Designing a minibinder against an ABM domain-containing protein

The target is an ABM domain-containing protein from Actinomycetes, and the sequence used here may be just one domain of it: MSIVKINVLTVPAEQREVLEQRFAARAGTVDSSDGFEWFELLRPVEGTDQYLVYTRWRDEESFQAWMEGPMKAAHQQGGPAGGGERPKPAASGSTLWSFEVVQQTGPKQG

The site spans helices and strands of the target, with aromatic and aliphatic side chains lying among polar and charged ones. The binder is a helical protein of 88 residues that starts from this sequence: SSLLERFERLMDEFAEKIEEAKRGSEEAADEAERLFDELERMFDRLKAKVESGRGPLSRDEAKIYRVMKGFSFIGEIKLVEARERARQ

Predicted complex (target, then binder):
């Protein structure tokens, strides 16, 4: 069952346009990751003042590989002090929401 | 000296400045953004090389390209989150 990860970001008003432009420039890179299924950057309109970075993944393993793989690869074997971060975005809890997709429906297509 | 050594140094410095920003330094957040933009410029040059068909990437270039394909989006998230933490 697919899972959804949402990074919840509080962004000062003066930085909103820059944030959106920077994410637009990077959107094409996530779609080539193994297990990636969907991405949306959601601008708050009403009910909240926070942006949501919505991503959907085949499973938790594919998400974790995406989150941690690039940094480990960049360091090669240089991280001796066991500084490796495993799971964890939950470090703050309030900035990453995690869901299982238990039900979904698309437009009727026949 | 080498392209890969510069890339690895920039990645390490970015990670260090992200952690420093999370501890409350907006100056470190500004530096993290500058470092990230440098990494993105390296990546843009490699993307252009691939798209133009000017021959294969070198071994080091291919490593940088592969890492940045995975990191480009993640790095932006880390930067935004670090700035948020720095303001608290």
């Amino acid at each position: 069952m697919s899972i959804v990860k949402i990074n919840v970001l509080t962004v000062p008003a003066e930085q909103r346009e820059v944030l959106e432009q920077r994410f637009a420039a990077r959107a094409g890179t996530v779609d080539s990751s193994d297990g990636f299924e969907w991405f949306e950057l959601l601008r708050p309109v009403e009910g909240t003042d926070q942006y949501l970075v919505y991503t959907r993944w085949r499973d938790e393993e594919s998400f974790q590989a995406w989150m941690e793989g690039p940094m480990k690869a960049a360091h090669q074997q240089g991280g001796p002090a066991g500084g490796g971060e495993r799971p964890k975005p939950a470090a703050s809890g309030s900035t990453l929401w995690s869901f299982e997709v238990v039900q979904q429906t698309g437009p009727k297509q026949g | 000296s080498s392209l890969l050594e510069r890339f690895e140094r920039l990645m390490d410095e970015f990670a260090e400045k992200i952690e420093e920003a999370k501890r409350g330094s907006e100056e470190a957040a500004d530096e993290a953004e500058r470092l990230f933009d440098e990494l993105e410029r390296m990546f843009d040059r490699l993307k252009a090389k691939v798209e133009s068909g000017r021959g294969p990437l070198s071994r080091d270039e291919a490593k940088i390209y592969r890492v940045m394909k995975g990191f480009s989006f993640i790095g932006e998230i880390k930067l935004v989150e670090a700035r948020e933490r720095a303001r608290q």

At the start, the binder's third helix lies against target residues that include Leu9, Phe23, Trp66 and Met67. Its second helix faces the target's Arg22 and Arg26, and its first reaches the target's Ala74 and His75. Nothing here has been measured, and both structures and outcomes are computed predictions. Each trial makes one or two substitutions in the incumbent, the best design so far, and they are carried forward only if the result is superior by the score.

Trial 1 makes V67I in the third helix, where the valine rests against the target's Pro70. The variant is level with the incumbent by the score. Isoleucine keeps that contact and also reaches the target's Ala73 and Ala74, so there seems to be room for another carbon here but little reward for it.

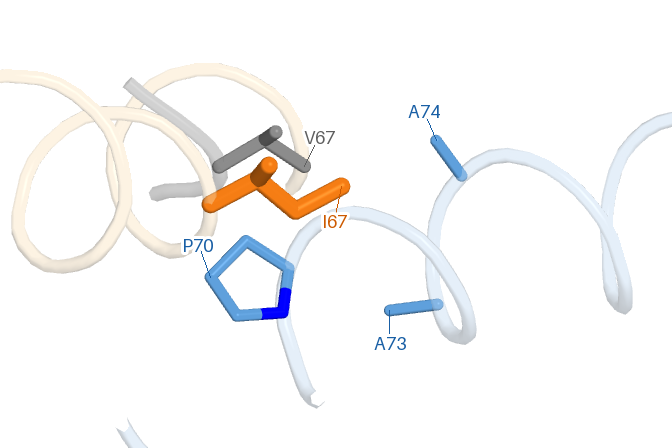
V67I beside target Pro70, Ala73 and Ala74, with the old side chain in gray, the new one in orange and target residues in blue. Each close-up shows one of several predicted models, with close polar atoms joined by dashes; the description keeps to bonds found in a majority of the models.

Trial 2 makes E81Q in the third helix, where the glutamate hydrogen-bonds to the target's Asn7 and touches its Leu9. The score is essentially unchanged, and Glu81 stays. Glutamine retains only the Leu9 contact, while binder Phe71 parts from target Met71. The hydrogen bond to Asn7 appears to be dispensable.

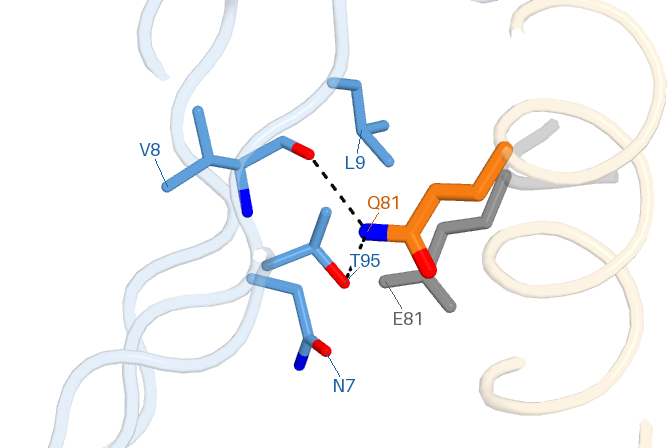
E81Q with target Asn7, Val8, Leu9 and Thr95.

Trial 3 combines F73I and R85A, both in the third helix. Binder Phe73 sits among the target's Phe23, Arg26, Val30, Phe39, Val53 and Trp66, whereas binder Arg85 only grazes target Ser92. The pair is superior by the score, and both substitutions are kept. Ile73 holds all the phenylalanine's contacts except Val53, Ala85 has no lasting contact, and binder Glu84 loses a hydrogen bond to target Thr10. A smaller branched side chain may fit this largely hydrophobic pocket more easily, but the gain cannot be assigned to either substitution alone.

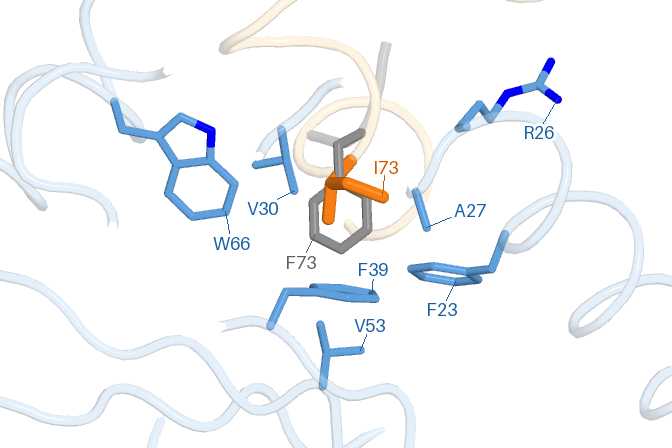
F73I among target Phe23, Arg26, Val30, Phe39, Val53 and Trp66.

Trial 4 makes E76I, replacing a third-helix glutamate that lies against the target's Arg22 and Phe23 and forms salt bridges with its Arg22 and Arg26. By the score this design is superior, and it becomes the incumbent. Ile76 touches all three residues. Binder Glu40 gains a salt bridge to Arg22, and binder Lys69 and Ser72 engage target Thr29, although contacts with target Ser32 and Leu19 lapse. The position probably suits a nonpolar group that can cover the phenylalanine ring and the arginines' carbon chains, leaving their charges to acids on the second helix.

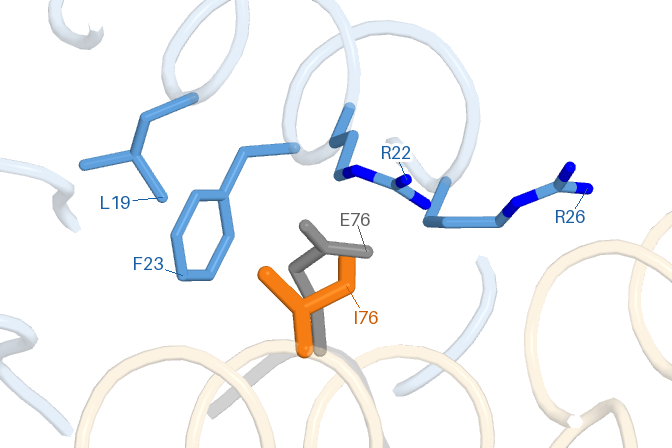
E76I with target Leu19, Arg22, Phe23 and Arg26.

Trial 5 makes D12Q in the first helix, where the aspartate hydrogen-bonds to the target's His75. The two designs are comparable by the score. Glutamine leans on the histidine without that bond, which suggests that the exact form of this contact matters little.

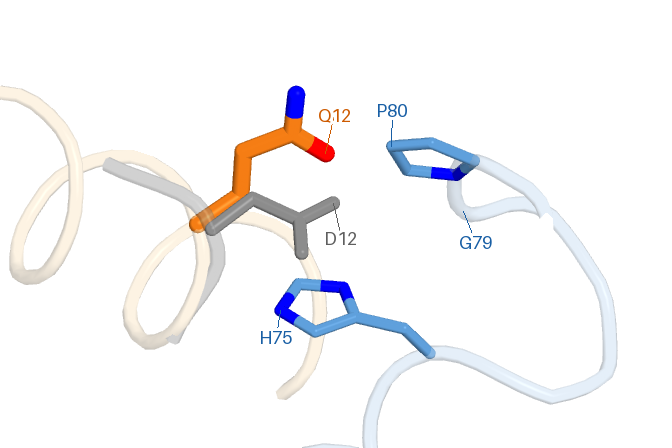
D12Q with target His75, Gly79 and Pro80.

Trial 6 makes R87Y near the binder's C terminus. The arginine hydrogen-bonds to the backbone of target Thr10 and touches target Pro12. The result is neither superior nor inferior by the score. Tyrosine finds no persistent partner on the target, so this end of the helix probably contributes little.

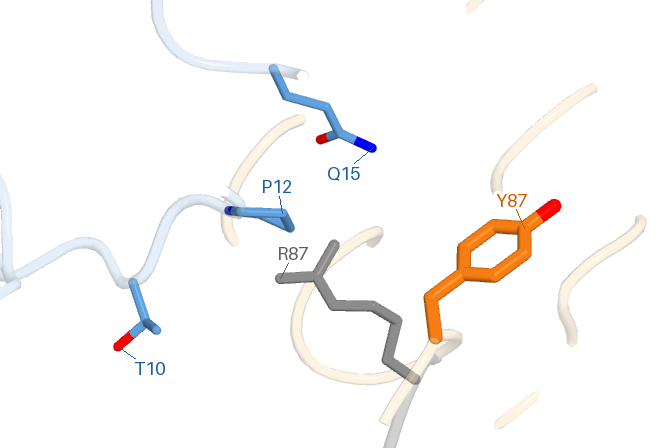
R87Y with target Thr10, Pro12 and Gln15.

Trial 7 makes I73V, shortening a side chain that now touches the target's Phe23, Arg26 and Trp66. It comes out about even by the score, and Ile73 remains. Valine reaches only Trp66, and binder Glu40 no longer lies against Arg26. The lost contacts bring no evident penalty, which implies that the pocket need not be filled completely.

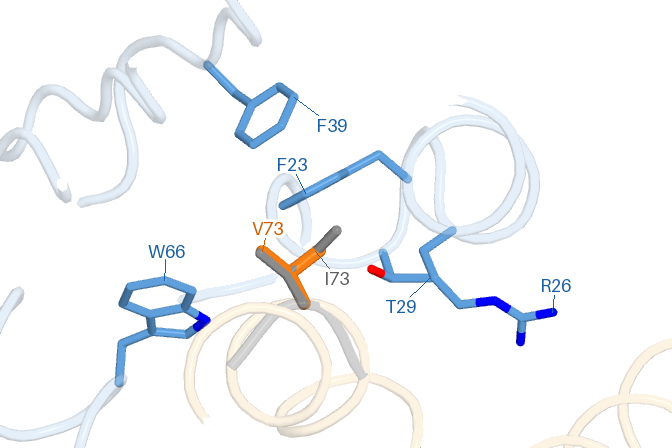
I73V with target Phe23, Arg26, Thr29, Phe39 and Trp66.

Trial 8 makes E40Q in the second helix, where the glutamate forms salt bridges with the target's Arg22 and Arg26 and lies along the latter. The score shows no real difference. Gln40 stays against Arg26 and hydrogen-bonds to it, amid small contact changes at binder Glu33, Ser72 and Ile73. A neutral hydrogen-bond acceptor seems sufficient here, perhaps because other binder acids remain near the arginines.

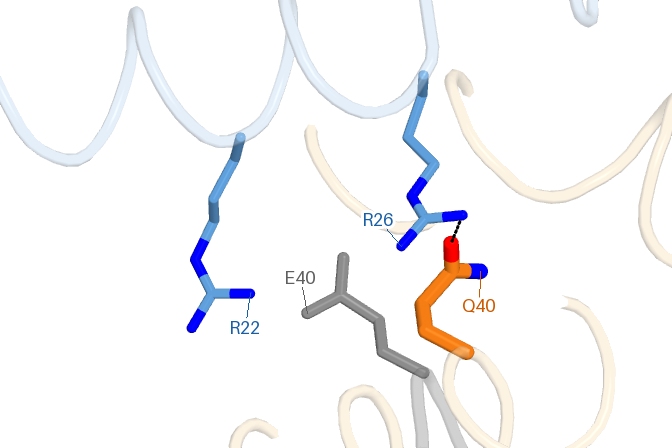
E40Q with target Arg22 and Arg26.

Trial 9 makes F36I, at a second-helix residue that only brushes the target's Arg22. By the score, the variant is on a par with the incumbent. Isoleucine makes an equally faint contact, and only a few contacts shift elsewhere, consistent with a position at the margin of the interface.

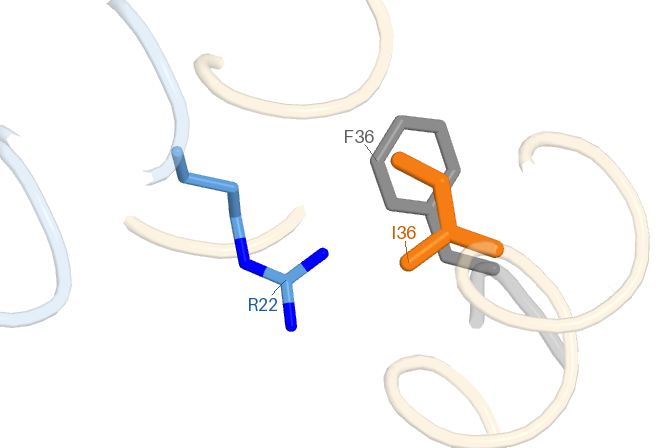
F36I beside target Arg22.

Trial 10 makes V80I in the third helix, where the valine touches the target's Leu9. The score stays about where it was. Isoleucine extends to the target's Leu19 and Phe23 as well. Such added hydrophobic packing often helps, and the contacts do not explain why it brings nothing here.

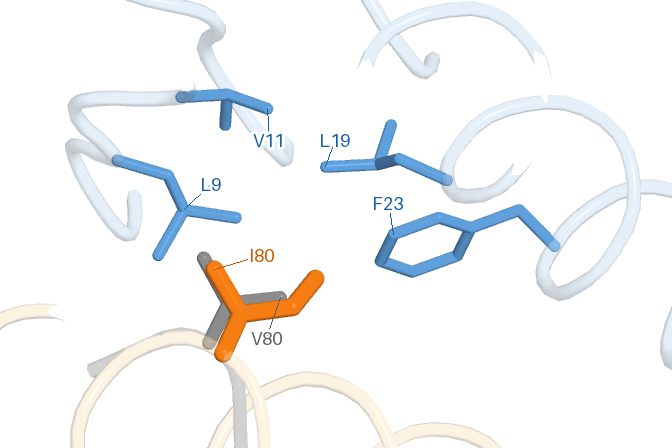
V80I with target Leu9, Val11, Leu19 and Phe23.

Trial 11 makes I77F in the middle of the third helix, where the isoleucine meets the target's Asn7, Phe23 and Val53. This design is far inferior by the score. The ring leaves Phe23 and contacts the target's Lys5, Asn7, Val53, Thr55, Phe63, Trp66, Met67 and Leu96. The binder shifts on the target, and its Glu33 and Asp37 lose their salt bridges to target Arg22, although its Asp44 gains one. The likely cause is that the ring is too large to fit without displacing the rest of the interface.

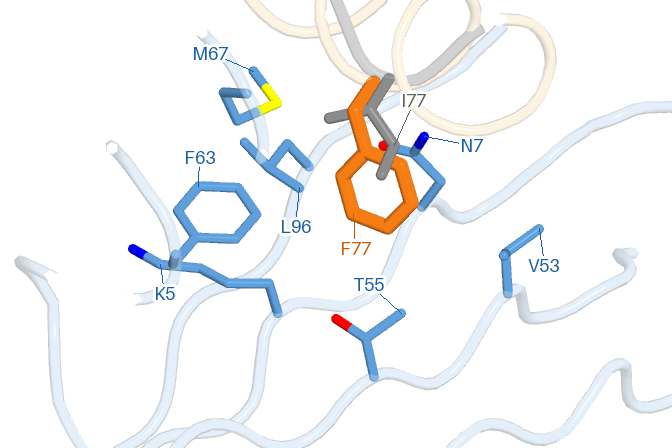
I77F, with the old binder laid onto the new pose, among target Lys5, Asn7, Val53, Thr55, Phe63, Met67 and Leu96.

Trial 12 makes I74P in the third helix, where the isoleucine rests on the target's Trp66 and Met67. The proline design is superior by the score and takes over as the incumbent. Pro74 touches the same two residues. Elsewhere, binder Phe14 meets target Met71 and binder Lys78 forms a salt bridge with target Glu68, while binder Glu40 and Ser72 give up some interactions. Proline restricts the backbone and cannot donate a helical hydrogen bond, so it may favor a local shape that suits this surface. Its own contacts do not account for the gain.

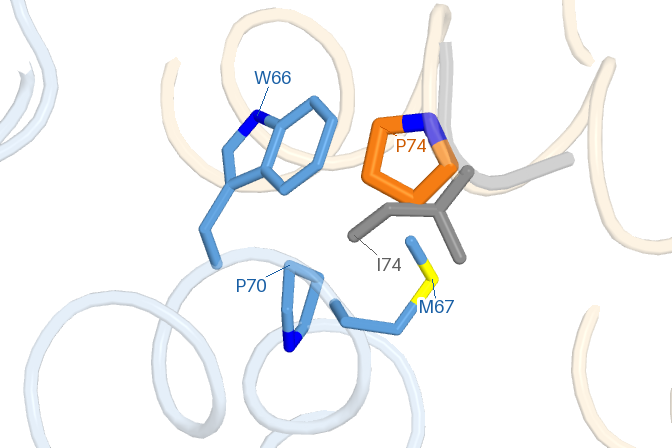
I74P with target Trp66, Met67 and Pro70.

Trial 13 makes S72Y, at a third-helix serine that sits against the target's Arg26. By the score, the variant is inferior by a wide margin. Tyrosine keeps that contact, adds a hydrogen bond to Arg26 and touches target Thr29. However, binder Phe43 loses Arg26, and the hydrogen bonds from binder Asp12 to target His75 and from binder Glu84 to target Thr10 disappear as other contacts form. The bulky ring probably disturbs the fit well beyond its own neighbors.

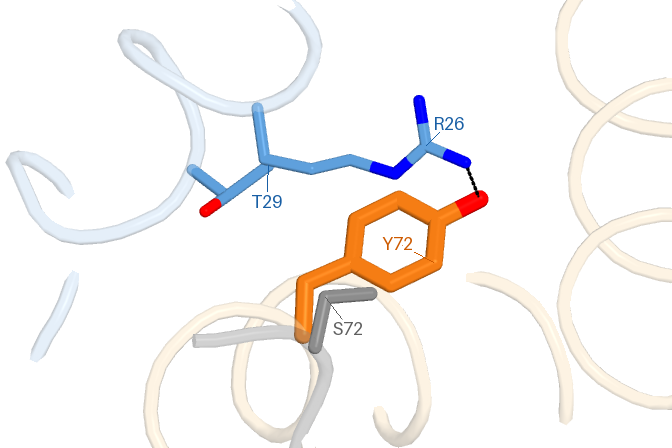
S72Y with target Arg26 and Thr29.

Trial 14 makes E81Q on the current incumbent, where the glutamate hydrogen-bonds to the target's Asn7 and touches its Leu9 and Ser94. The substitution is superior by the score and is carried forward. Gln81 stays on Leu9 and hydrogen-bonds to the backbone of target Val8 and Thr95, while binder Ile77 loses target Phe23 and binder Glu84 loses its bond to the target's Thr10 backbone. An amide can both donate and accept hydrogen bonds, which plausibly suits exposed backbone. These bonds do not form in trial 2, so the substitutions adopted since then may have brought the side chain into position.

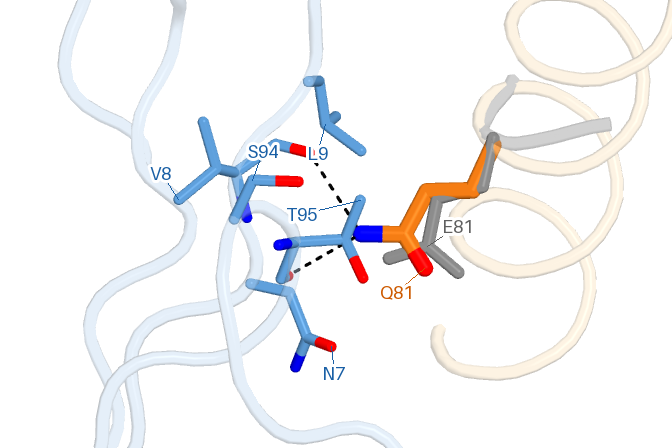
E81Q with target Asn7, Val8, Leu9, Ser94 and Thr95.

Trial 15 combines E40R in the second helix with E84D in the third. Binder Glu40 forms a salt bridge with target Arg26, and binder Glu84 touches target Thr10. Together they are inferior by the score. Asp84 still touches Thr10, but Arg40 brings a positive charge up against Arg26, which also loses its contact with binder Ile73. Repulsion is the likelier cause, given that neutral glutamine is tolerated at position 40, though the two substitutions are not tested separately.

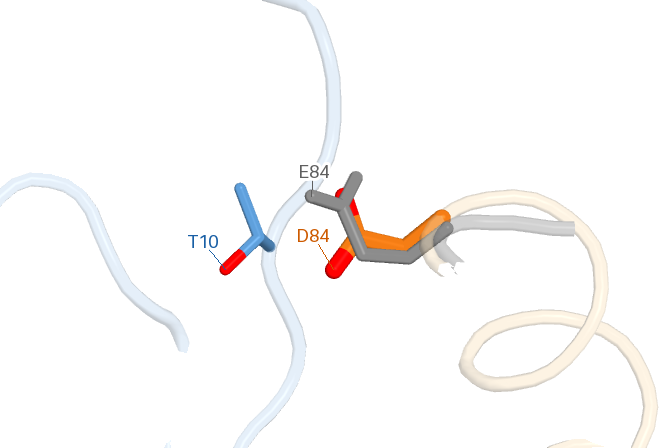
E84D beside target Thr10.

Trial 16 makes E33R in the second helix, where the glutamate forms a salt bridge with the target's Arg22. The result is inferior to the incumbent by the score. Arg33 lies close to that same arginine, so an attraction has presumably become a repulsion.

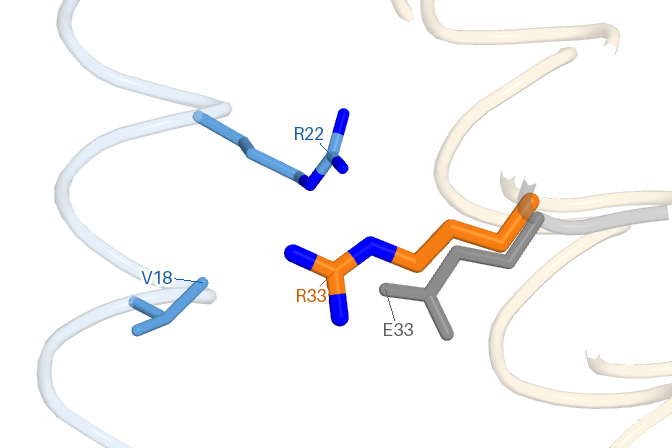
E33R with target Val18 and Arg22.

The best design overall comes from trial 14 and carries F73I, I74P, E76I, E81Q and R85A. It is far superior to the starting design by the score, and its interface is predicted with confidence. Its sequence is: SSLLERFERLMDEFAEKIEEAKRGSEEAADEAERLFDELERMFDRLKAKVESGRGPLSRDEAKIYRVMKGFSIPGIIKLVQAREAARQ

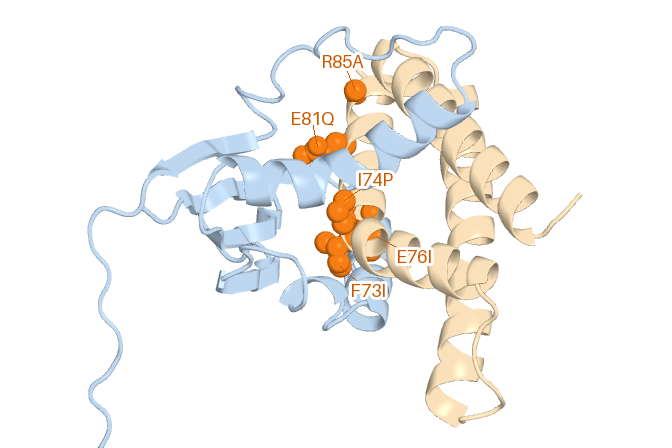
The final complex, with the target in pale blue, the binder in pale orange and the side chains that differ from the start as orange spheres.

The predictions favor a binder whose third helix carries the interface with compact nonpolar side chains. That means isoleucine or valine at 73 by the target's Trp66, proline at 74 against its Trp66 and Met67, isoleucine at 76 over its Phe23 and Arg22, and isoleucine at 77 by its Val53. Valine or isoleucine serves at 80, against target Leu9. With the other retained substitutions in place, glutamine is preferred at 81, where it can bond to the target's backbone.

Around this core, the favored design presents acids at binder positions 33, 37, 40 and 44 to the target's Arg22 and Arg26, with a neutral amide tolerated at 40 when tried. The predictions argue against positive charge facing those arginines and against large aromatic rings at binder positions 72 and 77, where extra local contacts appear to come at the expense of the overall fit.